User: What is the target, and where does the binder sit?

Model: The target is a DUF2202 domain-containing protein from Cyanobacteriota. Its site combines hydrophobic helix surfaces with a loop whose backbone is open to hydrogen bonding. All structures and binding effects here are computed predictions, not measurements.

User: The target sequence is: MKRRCQQGHRQQGRRQQHRRRLGATGLCRMAFLASASPISASSSLDERTQQAMIDAMNDEYQARALYTAVIEKYGAIQPFSNIIQSEERHAQRWHTLFTQCGLPIPEDTFAGNVKAPETLQAACEMAVETEIANVQMYDSFLEFVEEPELRATFTQFRNVSKNNHQPAFERCLSWFSSI

The starting 65-residue minibinder is: MTLEELMRELGKEMREVGRRLGPEAYQDLLRFFLNYFADGADDVTPEDIRSAFEKKMEEVEKKYQ

Modelled complex:
């Protein structure tokens, strides 16, 4: 199966991550093979699209870090226990997309650096806000990102957040109004 | 008793246990509560909920006394 790559690399004091040689696929038209020049690895994507990919992966890192911190402090609690598995899959999917495009993978600077809220109620509140912000972020990217494979990924992850994660956390939060 | 009334009573009972036995006991009860309802309460009656919670309360009383 062939895949296309997109590039999200920026000049911001981080080292350029090099690319691999892989067969091209349907996601990124850039030949994985030969980012023969530093610029050619990014020439098929504008900077705005590259930044959207970086922002998406960092958003997944942030959610994962928050839900991990909640589970570490309060124990295995639904919906956090199920949803963190989804966040791991989303982060892995972005990792794969960056790798296939030969783009430097953003470091996870959030792991271990997010404190759990002081109560489970506050954790549910923050999780709802996190999922709403995630949906809004993906909706904003869909206003300008043109690459079909990126649009499909944004839509898929947006729908998981809107139709699964957000309602689950809203249900969690609603129990605190009842007890 | 309505489901809403039951939820309020369980909340009060969990908080009372927390005041008496400490925050770890409260968190244990709250974790049980949230996990109990996470899969949906398709045909769970207030009586089923009360029975399950009373068993958990007895367990917590022994564990944290």
């Amino acid at each position: 199966m062939k895949r296309r790559c997109q590039q999200g690399h920026r000049q911001q004091g981080r080292r350029q991550q090099h690319r691999r040689r892989l067969g091209a696929t349907g996601l990124c038209r850039m030949a994985f093979l030969a980012s023969a020049s530093p610029i050619s690895a990014s020439s098929s994507l504008d900077e705005r699209t590259q930044q959207a990919m970086i922002d998406a992966m960092n958003d997944e890192y942030q959610a994962r870090a928050l839900y991990t911190a909640v589970i570490e402090k309060y124990g295995a609690i639904q919906p956090f226990s199920n949803i963190i598995q989804s966040e791991e899959r989303h982060a892995q999917r972005w990792h794969t997309l960056f790798t296939q495009c030969g783009l430097p993978i953003p470091e996870d600077t959030f792991a271990g650096n997010v404190k759990a809220p002081e109560t489970l109620q506050a954790a549910c509140e923050m999780a709802v806000e996190t999922e709403i912000a995630n949906v809004q972020m993906y909706d904003s990217f869909l206003e300008f990102v043109e690459e079909p494979e990126l649009r499909a990924t944004f839509t898929q992850f947006r729908n998981v957040s809107k139709n699964n994660h957000q309602p689950a956390f809203e249900r969690c939060l609603s129990w605190f109004s009842s007890i | 008793m309505t489901l809403e009334e039951l939820m309020r009573e369980l909340g009060k009972e969990m908080r009372e246990v927390g005041r008496r036995l400490g925050p770890e006991a409260y968190q244990d009860l709250l974790r049980f509560f949230l996990n109990y309802f996470a899969d949906g309460a398709d045909d769970v009656t207030p009586e089923d909920i009360r029975s399950a919670f009373e068993k958990k309360m007895e367990e917590v009383e022994k564990k944290y006394q």

Each round mutates the baseline, the best design so far. What happens with M7V, G11I and R31F?

Model: In binder helix 1, M7 rests against target W175 and S178, and G11 grazes target I179. In helix 2, R31 hydrogen bonds to the target's Y74 backbone and lies along G75 and I77. Predicted binding is greatly reduced, and no reliable pose emerges. Losing the arginine's hydrogen bond may contribute, but the mutations cannot be separated.

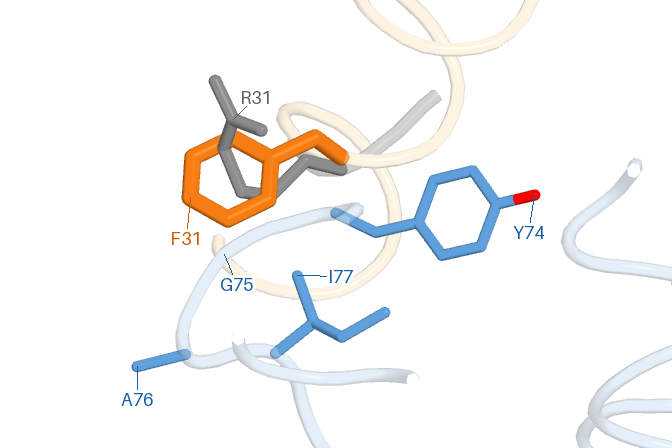
R31F near target Y74, G75, A76 and I77, with the old side chain gray, the new one orange and target residues blue. Only one of the repeated predictions is pictured each time, with dashes for its possible hydrogen bonds; the text counts only contacts that most of the models share.

User: What about R31H alone?

Model: This replaces the arginine that reaches the target's Y74 backbone, and it is predicted to weaken binding sharply. Histidine touches target G75, A76 and I77, and hydrogen bonds to the A76 backbone instead. Arginine's reach or charge probably matters more than simply having a bond to this stretch.

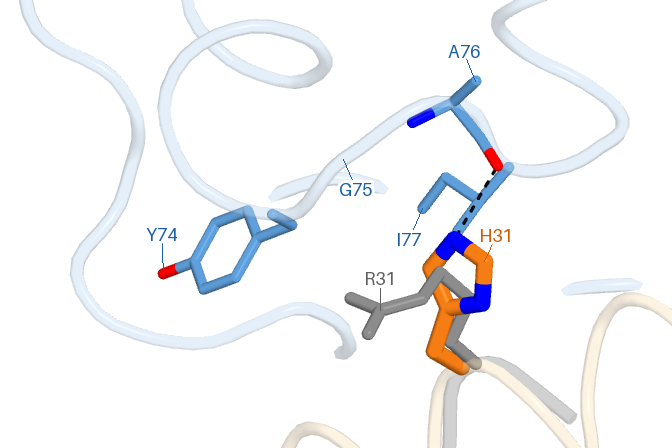
R31H beside target Y74, G75, A76 and I77.

User: How does M7Y fare?

Model: The methionine contacts target W175 and S178. Tyrosine is predicted to be strongly deleterious. It touches the same residues, so the contacts do not explain the loss; perhaps a rigid ring fits less comfortably than a flexible chain.

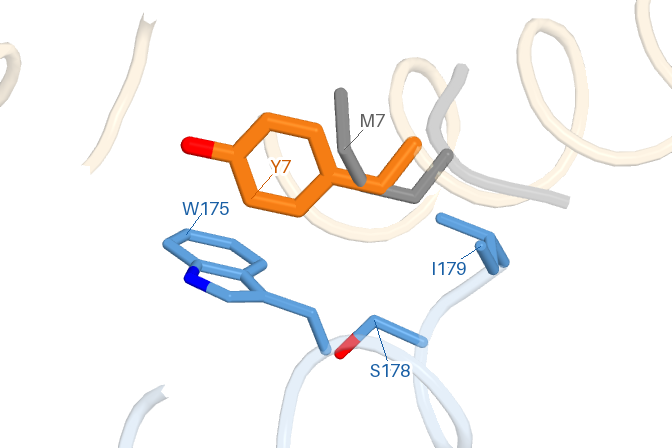
M7Y with target W175, S178 and I179.

User: And L30I, R31M and A38I together?

Model: All lie in helix 2, where L30 meets target L120 and F176, R31 bonds to target Y74, and A38 touches target Q78. Predicted binding is much reduced, and the binder cannot be placed with confidence. Methionine cannot donate arginine's hydrogen bond, and isoleucine's branching near the backbone may suit the helix poorly, but no single cause is isolated.

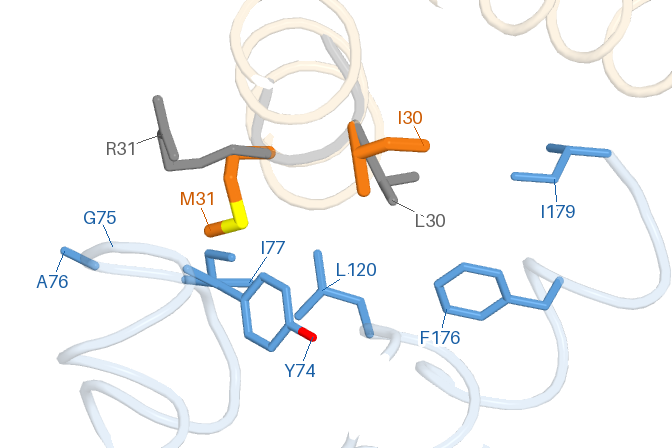
R31M and L30I overlaid on the baseline pose, near target Y74, I77, L120 and F176.

User: What does L30Y do?

Model: The leucine sits against hydrophobic target L120 and F176. This mutation is predicted to weaken binding severely. There is no dependable pose to inspect, though a larger ring with a polar hydroxyl plausibly fits that patch badly.

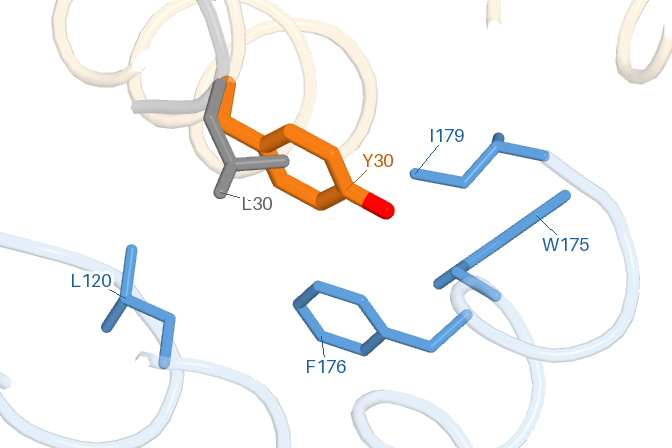
L30Y overlaid on the baseline pose, with target L120, W175, F176 and I179.

User: What about A41L?

Model: A41 lies in a binder loop and has no lasting target contact. Predicted binding is improved, so A41L enters the baseline. Leucine reaches target W175, and the backbone of binder A38 gains a hydrogen bond to target R171. Covering more of the tryptophan's broad ring probably helps.

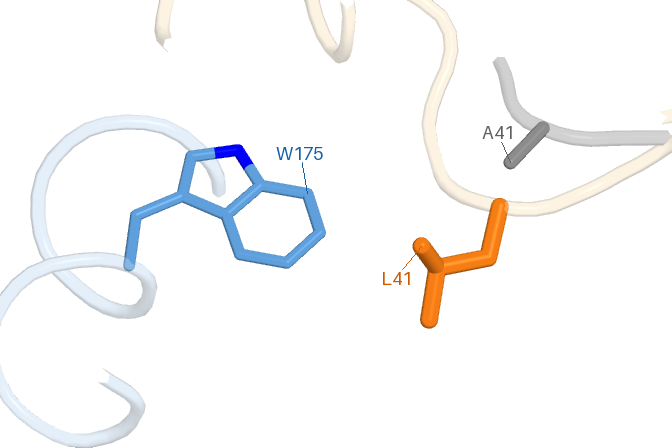
A41L beside target W175.

User: How does F37H compare with that baseline?

Model: F37, in helix 2, leans on target W175. Histidine is predicted to be highly deleterious here, leaving no trustworthy pose. In this setting, the smaller, more polar ring may give up hydrophobic contact without compensation.

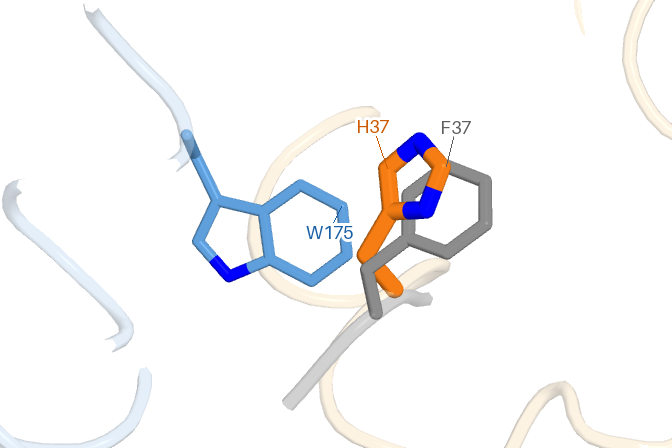
F37H beside target W175.

User: What happens with F33M, F37H and A38F?

Model: In helix 2, F33 touches target W175 and I179, F37 touches W175, and A38 meets target Q78 while its backbone bonds to R171. The combination is predicted to strengthen binding, and all three join A41L in the baseline.

Binder F38 spreads across target Q78, P79, A168, R171 and C172. Binder H37 touches W175 and hydrogen bonds to R171 through both backbone and side chain, while M33 keeps only W175. Elsewhere, binder M14 gains target I179 and L30 gains W175, but L41 loses W175. The large ring at 38 may fill space alanine leaves empty and position histidine for bonding. Given the previous round, H37 appears to depend on its companions, though neither is tested alone.

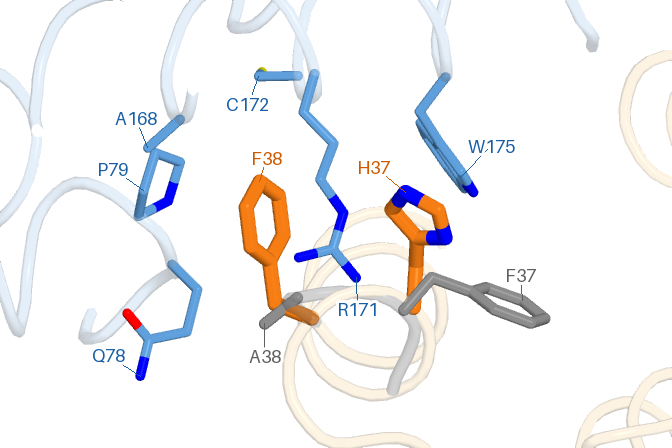
A38F and F37H among target Q78, P79, A168, R171, C172 and W175.

User: And Q27L, L34M and H37F?

Model: Along helix 2, Q27 touches target Y74, L34 contacts target I77, C172 and W175, and H37 bonds to target R171. Predicted binding is reduced, so the baseline stands. L27 adds target L120, and M34 trades W175 for target F80, L120 and F176. F37 keeps W175 but loses R171, and binder N35 loses its bond to the target's A76 backbone. The lost hydrogen bonds may outweigh the added hydrophobic contact.

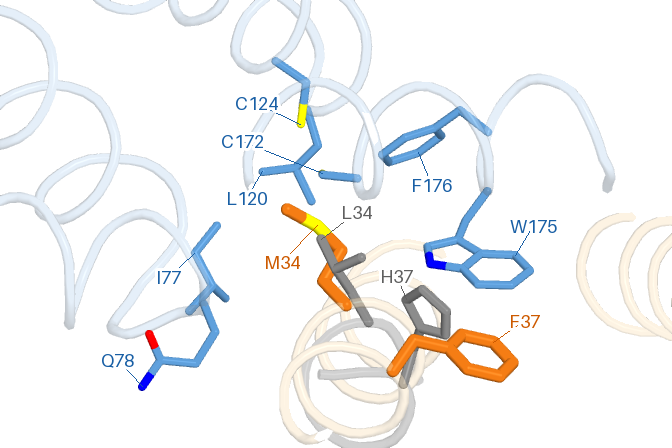
L34M and H37F with target I77, L120, C172, W175 and F176.

User: What about M7E, E9Q and Q27L?

Model: M7 contacts target W175 and S178, E9 in helix 1 has no regular partner, and Q27 meets target Y74. The set is predicted to be neutral and is not kept. E7 gives up W175 but hydrogen bonds to S178, Q9 stays out of contact, and L27 retains Y74. Binder L34 gains target F176 while M14 loses I179, so gains and losses may cancel.

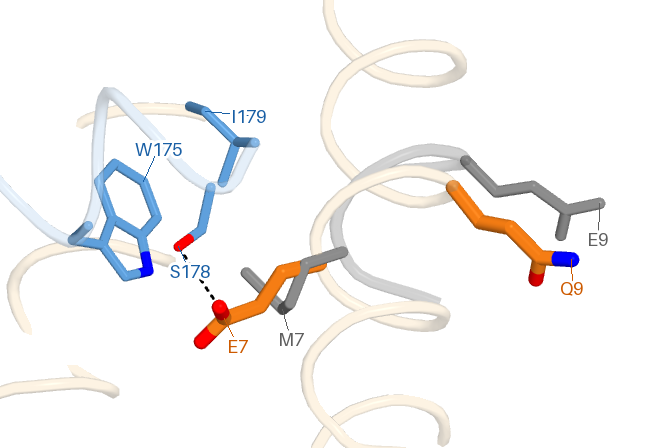
M7E and E9Q with target W175, S178 and I179.

User: And M7E by itself?

Model: Again the methionine against target W175 and S178 is replaced. Predicted binding is greatly reduced, with no convincing pose. A charge beside the tryptophan may be costly. E9Q, Q27L or both apparently offset that cost in the previous round, although their contacts do not show how.

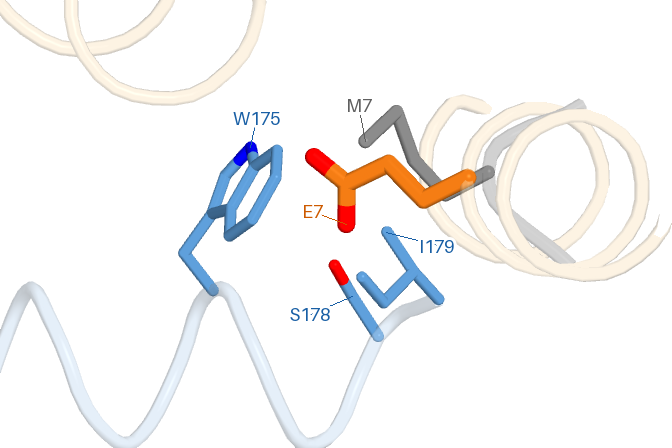
M7E overlaid on the baseline pose, near target W175, S178 and I179.

User: How does H37T fare?

Model: The histidine bonds to target R171 and rests against W175. Threonine is predicted to weaken binding. It hydrogen bonds to W175 but loses R171, which forms a salt bridge with binder D39 instead; binder L34 also loses target C172. The short side chain probably cannot span R171 and W175 as histidine does.

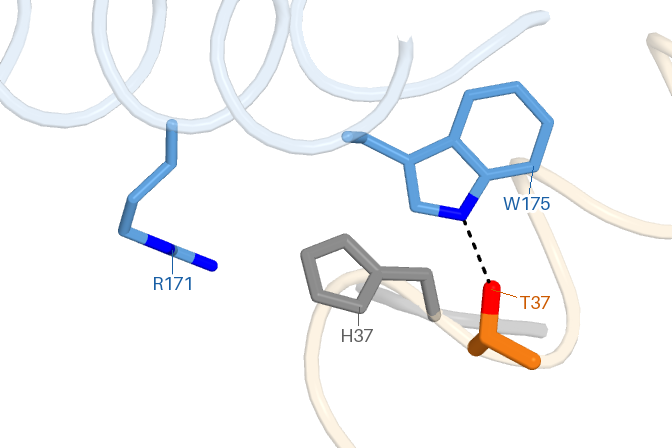
H37T with target R171 and W175.

User: What do K12R, Q27L and K55A do?

Model: Q27 touches target Y74, whereas K12 in helix 1 and K55 in helix 3 have no persistent target contacts. Predicted binding is essentially unchanged, and the baseline stays. L27 still meets Y74, R12 and A55 remain uninvolved, and binder L34 loses target C172. The tyrosine seems to accept either glutamine or leucine beside it.

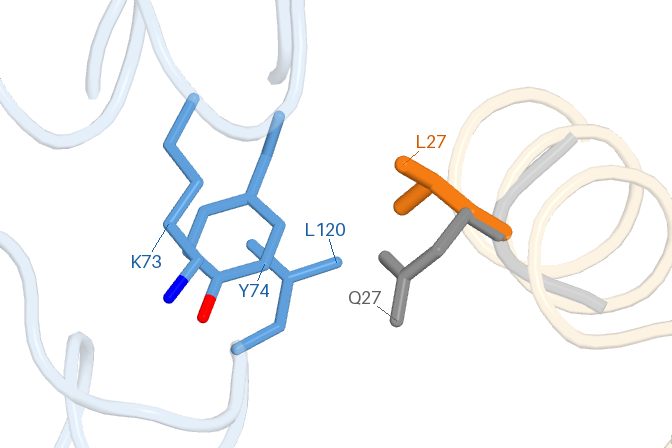
Q27L near target K73, Y74 and L120.

User: What about D48G?

Model: D48 sits in helix 3 without a stable target contact. The mutation is predicted to be deleterious. Glycine makes no such contact either, so the interface offers no explanation, but its flexibility may destabilize the helix.

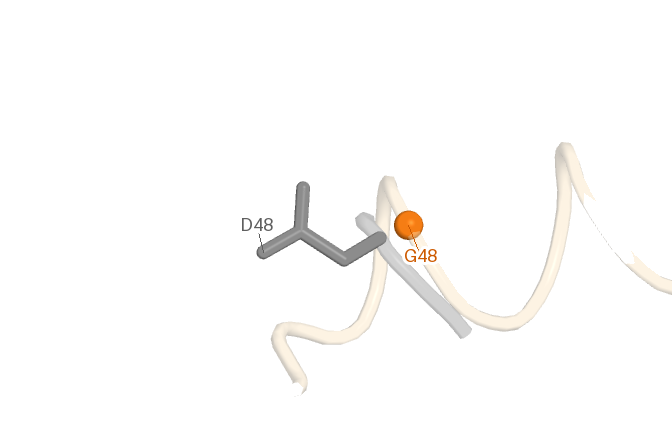
D48G, with no target residue close enough to draw.

User: And S51A?

Model: S51, also in helix 3, has no consistent target partner. Alanine is predicted to be neutral and is not carried forward. It likewise stays off the interface, and this small, helix-friendly residue probably disturbs little.

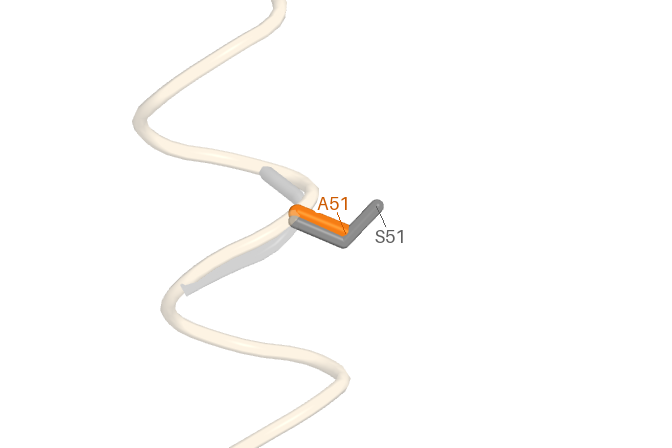
S51A, with no target residue near enough to show.

User: Which design is best overall?

Model: The one carrying F33M, F37H, A38F and A41L. Its predicted binding is greatly improved over the start, and its interface is modelled with confidence.

Its sequence is: MTLEELMRELGKEMREVGRRLGPEAYQDLLRFMLNYHFDGLDDVTPEDIRSAFEKKMEEVEKKYQ

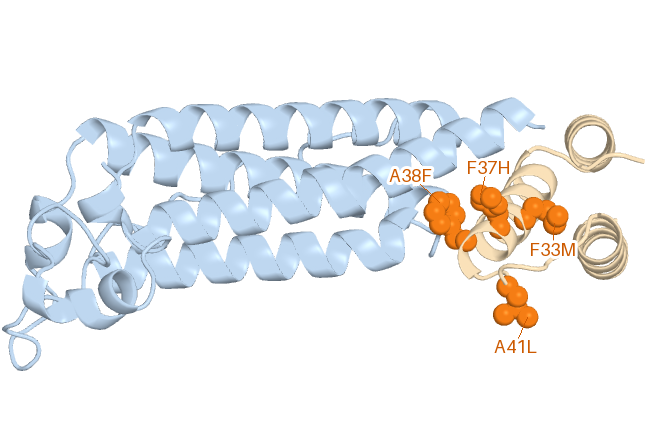
The final complex, with the target pale blue, the binder pale orange and side chains that differ from the start as orange spheres.

User: What does this target want from a binder?

Model: The predictions favor hydrophobic cover around target W175, flanked by hydrogen bonds. Binder M7, L30, M33 and L34 surround that tryptophan, with L30 also reaching target L120 and F176. On one flank, the long arginine at binder position 31 bonds to the target's Y74 backbone, and N35 to the A76 and Q78 backbone. On the other, the predictions favor an aromatic F38 and a histidine at 37 that bonds to target R171, introduced together with M33. Leucine at 41 is predicted to be beneficial when added, though its contact does not persist.

The predictions argue against histidine at 31, tyrosine at 7 or 30, glutamate alone at 7, threonine at 37 and glycine at 48. Positions 27 and 51 appear more tolerant. Mutations at 7 and 37 need judging in context, because the same side chain fares very differently depending on what changes with it.